# Shaping an antibody against a bacterial pyruvate kinase

The target is a pyruvate kinase from Eubacteriales, possibly just one domain of the protein. The site brings together a short helix, neighbouring strands and their loops, mixing hydrophobic and charged side chains. The binder is an antibody Fv, numbered sequentially along each chain. All structures and binding effects here are computed and would need confirming by experiment.

Target sequence: MTGIIDRFEGEFCVVEMENGSMRDVRILDIPAGSKEGDVLIFKDNKIFLNKAETEKRKREIEELMKDMFQ

Starting design: VH: EVQLVESGGGLVQPGGSLRLSCAASGFTLDNSEIHWVRQAPGKGLEWVASINLYEDTTSYADSVKGRFTISADTSKNTAYLQMNSLRAEDTAVYYCARGFYGGSSGGLSFLYWGQGTLVTVSS VL: DIQMTQSPSSLSASVGDRVTITCRASQSIGDGLAWYQQKPGKAPKLLIYSASTLQSGVPSRFSGSRSGTDFTLTISSLQPEDFATYYCQQGYSESTPATFGQGTKVEIK

Predicted starting complex, target first:
Amino acid sequence: MTGIIDRFEGEFCVVEMENGSMRDVRILDIPAGSKEGDVLIFKDNKIFLNKAETEKRKREIEELMKDMFQ
Amino acid sequence: EVQLVESGGGLVQPGGSLRLSCAASGFTLDNSEIHWVRQAPGKGLEWVASINLYEDTTSYADSVKGRFTISADTSKNTAYLQMNSLRAEDTAVYYCARGFYGGSSGGLSFLYWGQGTLVTVSS
Amino acid sequence: DIQMTQSPSSLSASVGDRVTITCRASQSIGDGLAWYQQKPGKAPKLLIYSASTLQSGVPSRFSGSRSGTDFTLTISSLQPEDFATYYCQQGYSESTPATFGQGTKVEIK
């Protein structure tokens, strides 16, 4: 199951899950260096950064900005 | 309960070595970014070193490069600072702290700190 | 390297006073600034991150603001427990992940 970090609130971050629900996750349990907009994988009671999907989303944004300025 | 507990400080002569420990409880280090921050007596805070255990990266302040090594043993949930070739100016309280990147800018800050361990480098 | 110039180095104030502490970055750091309170013999305590976001459990009399590279910590009505040393910290740079200001000691008048 995956989700995207929406925002940080105190000791928690709010993650938008792929099913549209919002989930509070301790900042201590997310991968170090995780930021708003990063994609997380929830697997086996652990949380991983989906680097491939995070980078894909970054590239998609860059392409959109590139098209806007052409 | 989230805790970071430093240990291993003490008195050492110039040129000597010490190894500091930062034992974590209430969370596991394998997703963590651990920092060492020091404070000389009566002085301000100085960042020393970091280890990102998720990315397996380290970083050091120029003042300690080549002399200090940060590491961790996730099976013991403990980070370490190996300090070699110690100098009088390394005298400080050494804190370990847990880094995180909050807010829209994603800037680094430290919510969780240990109590510190004193290192005195004196002849 | 990013330098953080904090002022004043110390101040004396009475309970109930409005206190303002400033910190200037030598280059743009966006909102990548945190404020800490430290009492003698204790570790620093995070008050504010991302320039203006109040950490959970911190009293609302604390606030932070930014104008360009100038950052301000304000205590709207100083309380007895607020006599401490305050530090700003940049968290923007990858090469030096954290740089602290020199500190501001707030003392009882």

At the outset, heavy-chain Val2, Phe27, Arg98 and Tyr112 surround target Leu28, while heavy-chain Asp30 and Glu55 form salt bridges with target Lys46 and Lys51. Each trial changes the parent, meaning the best design so far.

## Trial 1: Ser32Arg

Predicted binding with heavy-chain Ser32Arg worsens. This CDR-H1 serine only grazes target Ala32, and with arginine the antibody has no reliable pose. A long, charged side chain may not fit so close to the target.

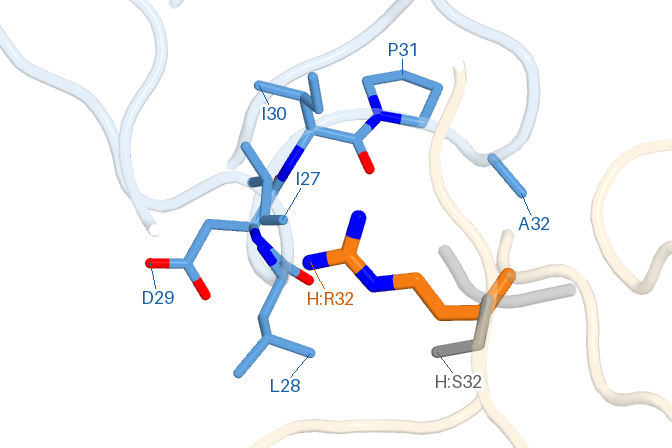
Heavy-chain Ser32Arg overlaid on the parent's pose near target Ile27 to Ala32, with the old side chain gray, the new one orange and the target blue. Throughout, dashed lines are the polar contacts of just the one model drawn; the text follows the consensus of the predictions, so the two can differ.

## Trial 2: Asp30Tyr, Gly103Val, Leu111Asn and Tyr49Leu

The variant with heavy-chain Asp30Tyr, Gly103Val and Leu111Asn plus light-chain Tyr49Leu shows reduced predicted binding. In the parent, Asp30 pairs with target Lys46 and Leu111 rests against target Glu11, while Gly103 and Tyr49 skim target Phe8. The variant's placement is uncertain, and no single substitution can be blamed.

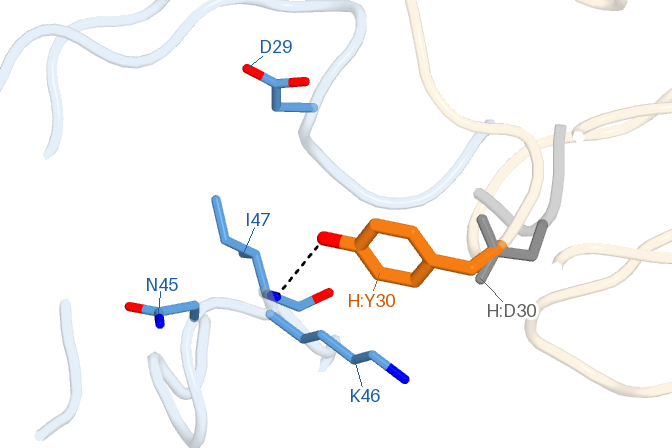
Heavy-chain Asp30Tyr near target Asp29, Lys46 and Ile47.

## Trial 3: Gly102Leu

The model says heavy-chain Gly102Leu greatly strengthens the interface. The CDR-H3 glycine hardly reaches target Phe8, whereas leucine packs against the ring. Covering that hydrophobic surface apparently outweighs losing the salt bridge from heavy-chain Asp30 to target Lys46 and the contact from heavy-chain Asn31 to target Ile30. This variant becomes the parent.

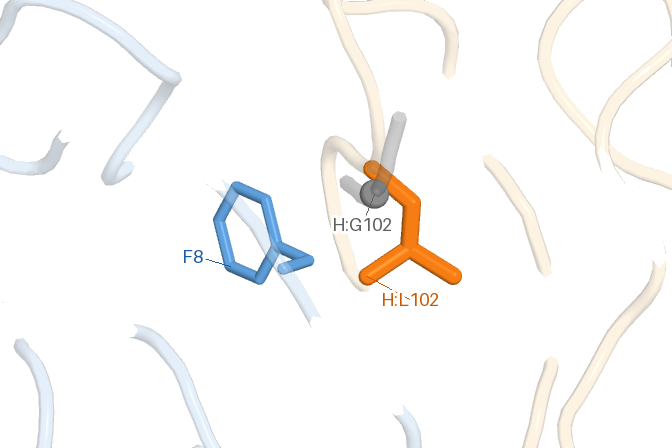
Heavy-chain Gly102Leu beside target Phe8.

## Trial 4: Gly26Leu

With heavy-chain Gly26Leu, predicted binding holds steady. The parent's CDR-H1 glycine only brushes target Arg26 and Leu28. Leucine hydrogen-bonds to Arg26, but through its backbone, so the added side chain seems to offer little. Heavy-chain Tyr54 also loses touch with target Phe48. The parent stays.

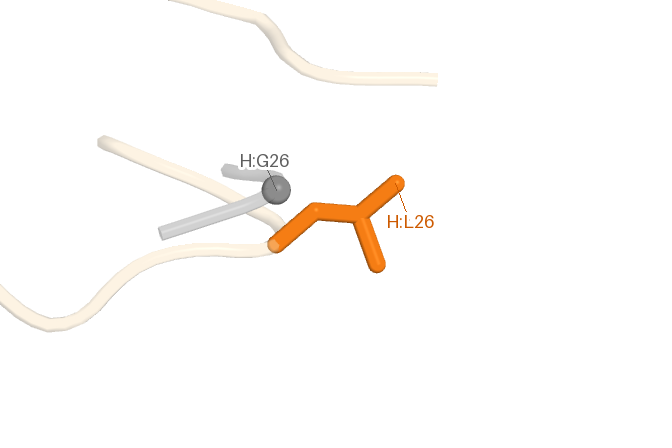
Heavy-chain Gly26Leu, with no target residue close enough to draw.

## Trial 5: Ser32Arg, Tyr54Thr, Phe100Leu and Tyr101Ile

In this model, heavy-chain Ser32Arg, Tyr54Thr, Phe100Leu and Tyr101Ile together leave the antibody far worse at binding. The parent's Tyr54 lies against target Pro31, Phe48 and Leu49, Phe100 against target Ile27, and Tyr101 against target Gly33 and Lys35. The variant has no dependable pose. Losing those rings is a plausible cause, but Ser32Arg is already unfavorable alone.

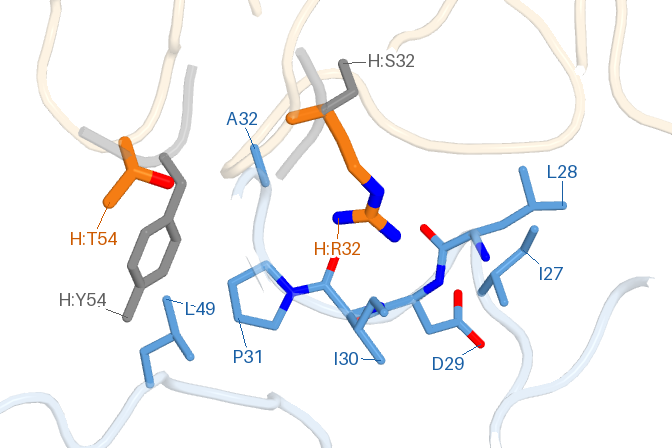
Heavy-chain Tyr54Thr and Ser32Arg overlaid on the parent's pose near target Ile27 to Ala32 and Leu49.

## Trial 6: Ser32Tyr

Here is the call for heavy-chain Ser32Tyr: predicted binding is sharply down. Serine's faint contact with target Ala32 gives way to an uncertain pose. Tyrosine is neutral, so its result and arginine's suggest that bulk is the shared problem.

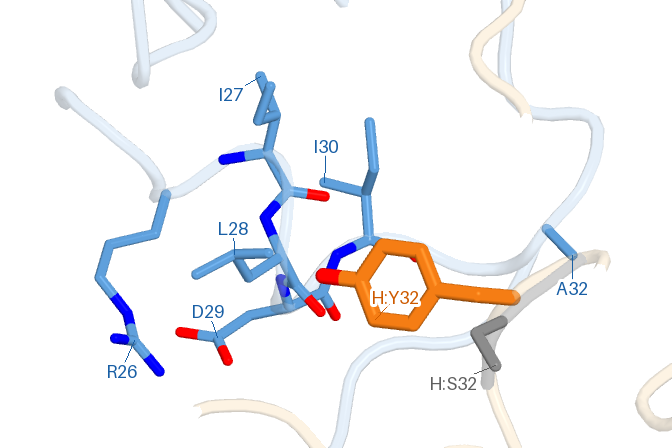
Heavy-chain Ser32Tyr overlaid on the parent's pose near target Arg26 to Ile30 and Ala32.

## Trial 7: Phe27Tyr, Phe100Trp, Gly103Pro and Ser104Thr

Modelled binding with heavy-chain Phe27Tyr, Phe100Trp, Gly103Pro and Ser104Thr worsens greatly. The parent's phenylalanines sit on target Leu28 and Ile27 respectively, while Gly103 and Ser104 lightly touch target Glu36. The variant cannot be placed with confidence. Larger rings could crowd the helix, or proline could distort CDR-H3; this trial cannot separate the possibilities.

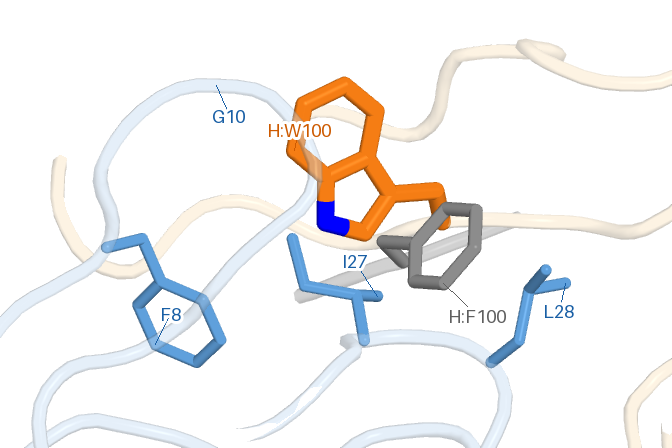
Heavy-chain Phe100Trp near target Phe8, Gly10, Ile27 and Leu28.

## Trial 8: Gly106Val

The heavy-chain Gly106Val variant shows much weaker predicted binding. This CDR-H3 glycine just grazes target Lys35, and valine leaves the pose unresolved. Its branched side chain may block a bend that glycine allows.

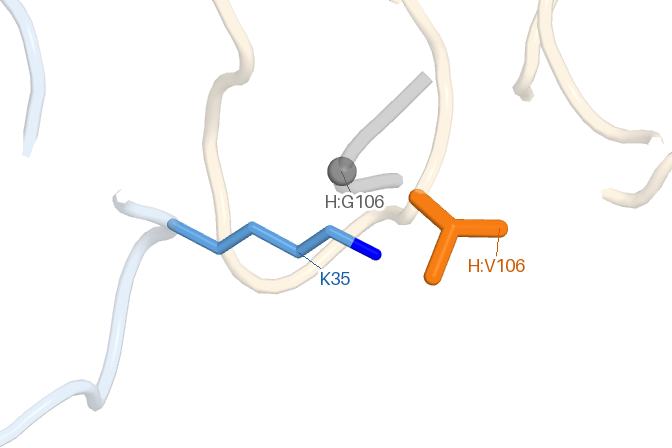
Heavy-chain Gly106Val overlaid on the parent's pose beside target Lys35.

## Trial 9: Phe100Ile

The model says heavy-chain Phe100Ile greatly weakens the interface. Both residues pack against target Ile27, so the contacts alone do not explain the drop. A broad, flat ring may fill this space better than a branched chain.

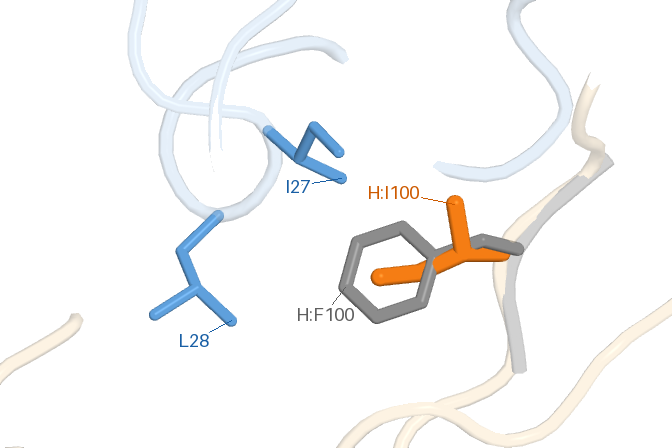
Heavy-chain Phe100Ile beside target Ile27 and Leu28.

## Trial 10: Gly107Ala

With heavy-chain Gly107Ala, predicted binding improves. Neither residue keeps a steady contact with the target, so any explanation is indirect: alanine may help hold CDR-H3 in its bound shape. The new parent carries Gly102Leu and Gly107Ala.

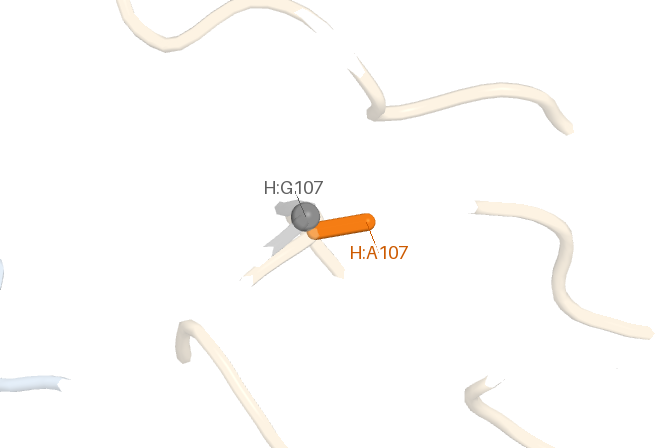
Heavy-chain Gly107Ala, with no target residue close enough to draw.

## Trial 11: Glu94Asp

In this model, light-chain Glu94Asp appears to leave the antibody no better or worse at binding. It shortens a CDR-L3 side chain while keeping its charge, and neither version makes a lasting target contact. The parent is unchanged.

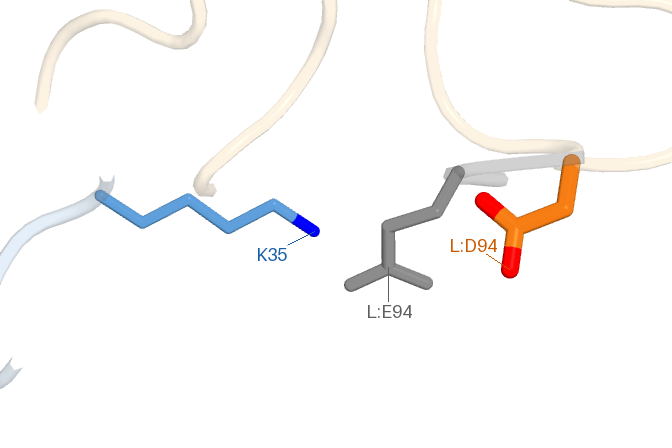
Light-chain Glu94Asp near target Lys35.

## Trial 12: Ser93Asp

Here is the call for light-chain Ser93Asp: predicted binding is flat. Neither residue engages the target consistently, so the added negative charge in CDR-L3 seems to find no partner. The substitution is not kept.

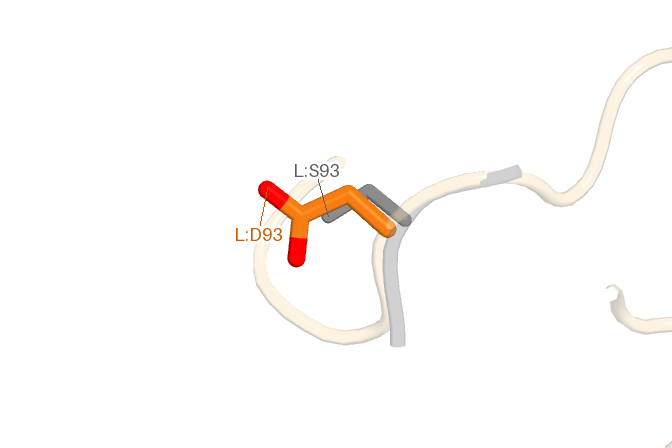
Light-chain Ser93Asp, with no target residue close enough to draw.

## Trial 13: Gly103Glu

Predicted binding with heavy-chain Gly103Glu worsens sharply. Glycine skims target Phe8 and Glu36, while glutamate yields no trustworthy pose. Repulsion from Glu36 is possible, but valine and proline here also belong to unfavorable combinations, so the loop may simply need glycine's small size or flexibility.

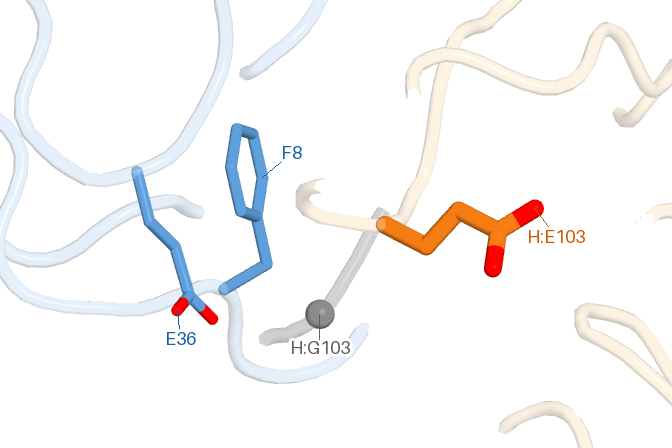
Heavy-chain Gly103Glu near target Phe8 and Glu36.

## Trial 14: Phe100Val

The heavy-chain Phe100Val variant shows greatly reduced predicted binding. Like phenylalanine, valine touches target Ile27, and heavy-chain Gly26 even regains its backbone hydrogen bond to target Arg26. As with isoleucine, the inference is that a smaller hydrophobic group cannot stand in for the ring.

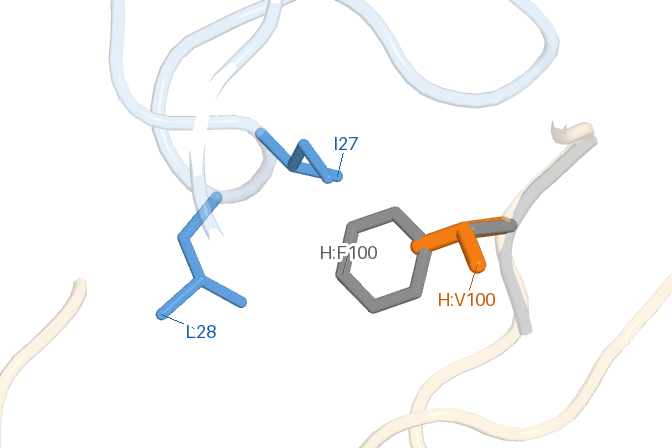
Heavy-chain Phe100Val beside target Ile27 and Leu28.

## Trial 15: Ser32Asn, Arg98Met, Tyr49Trp and Glu94Asp

The model says heavy-chain Ser32Asn and Arg98Met with light-chain Tyr49Trp and Glu94Asp strengthen the interface. Asn32 hydrogen-bonds to the backbone of target Leu28, which serine did not, and is compact enough to fit where arginine and tyrosine seemingly cannot. Met98 gives up arginine's hydrogen bond to that backbone but still packs against Leu28. Framework Trp49 presses against target Phe8, which tyrosine only brushed.

Elsewhere on the heavy chain, Phe100 now reaches target Leu28, Leu111 settles against target Glu11 and Gly26 bonds to target Arg26, while Asn31 leaves target Pro31. Asp94 still has no steady contact and is neutral alone, so the gain probably comes from the other substitutions, in unknown shares. All four are kept.

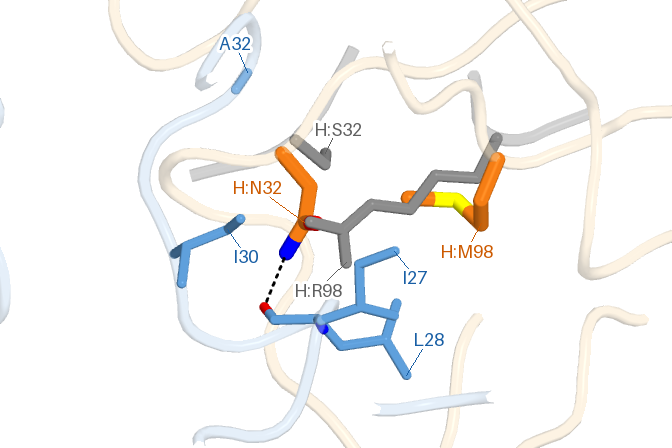
Heavy-chain Arg98Met and Ser32Asn near target Ile27, Leu28, Ile30 and Ala32.

## What this target wants

The best design combines heavy-chain Ser32Asn, Arg98Met, Gly102Leu and Gly107Ala with light-chain Tyr49Trp and Glu94Asp. It has a confidently modelled interface and is predicted to bind far better than the start.

Final design: VH: EVQLVESGGGLVQPGGSLRLSCAASGFTLDNNEIHWVRQAPGKGLEWVASINLYEDTTSYADSVKGRFTISADTSKNTAYLQMNSLRAEDTAVYYCAMGFYLGSSGALSFLYWGQGTLVTVSS VL: DIQMTQSPSSLSASVGDRVTITCRASQSIGDGLAWYQQKPGKAPKLLIWSASTLQSGVPSRFSGSRSGTDFTLTISSLQPEDFATYYCQQGYSDSTPATFGQGTKVEIK

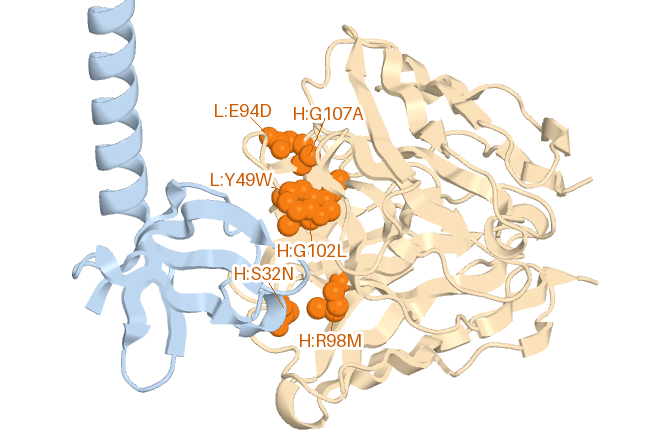
The final complex, with the target pale blue, the antibody pale orange and the changed side chains as orange spheres.

The predictions favor covering two hydrophobic patches. Target Phe8 suits leucine at heavy-chain 102, joined in the best design by light-chain Trp49. Target Ile27 and Leu28 suit phenylalanine at heavy-chain 100, with heavy-chain Val2, Phe27, Met98 and Tyr112 also enclosing Leu28.

Around these patches, the favored design uses a compact hydrogen-bonding residue at heavy-chain 32 and alanine at 107. It retains heavy-chain Tyr54 against target Pro31 and Leu49, Tyr101 against target Gly33 and Lys35, and Glu55 paired with target Lys51, though none of these is tested alone.

On the heavy chain, the predictions argue against bulky residues at 32, isoleucine or valine at 100, glutamate at 103 and valine at 106. Keeping glycine at those last two positions is the safer choice.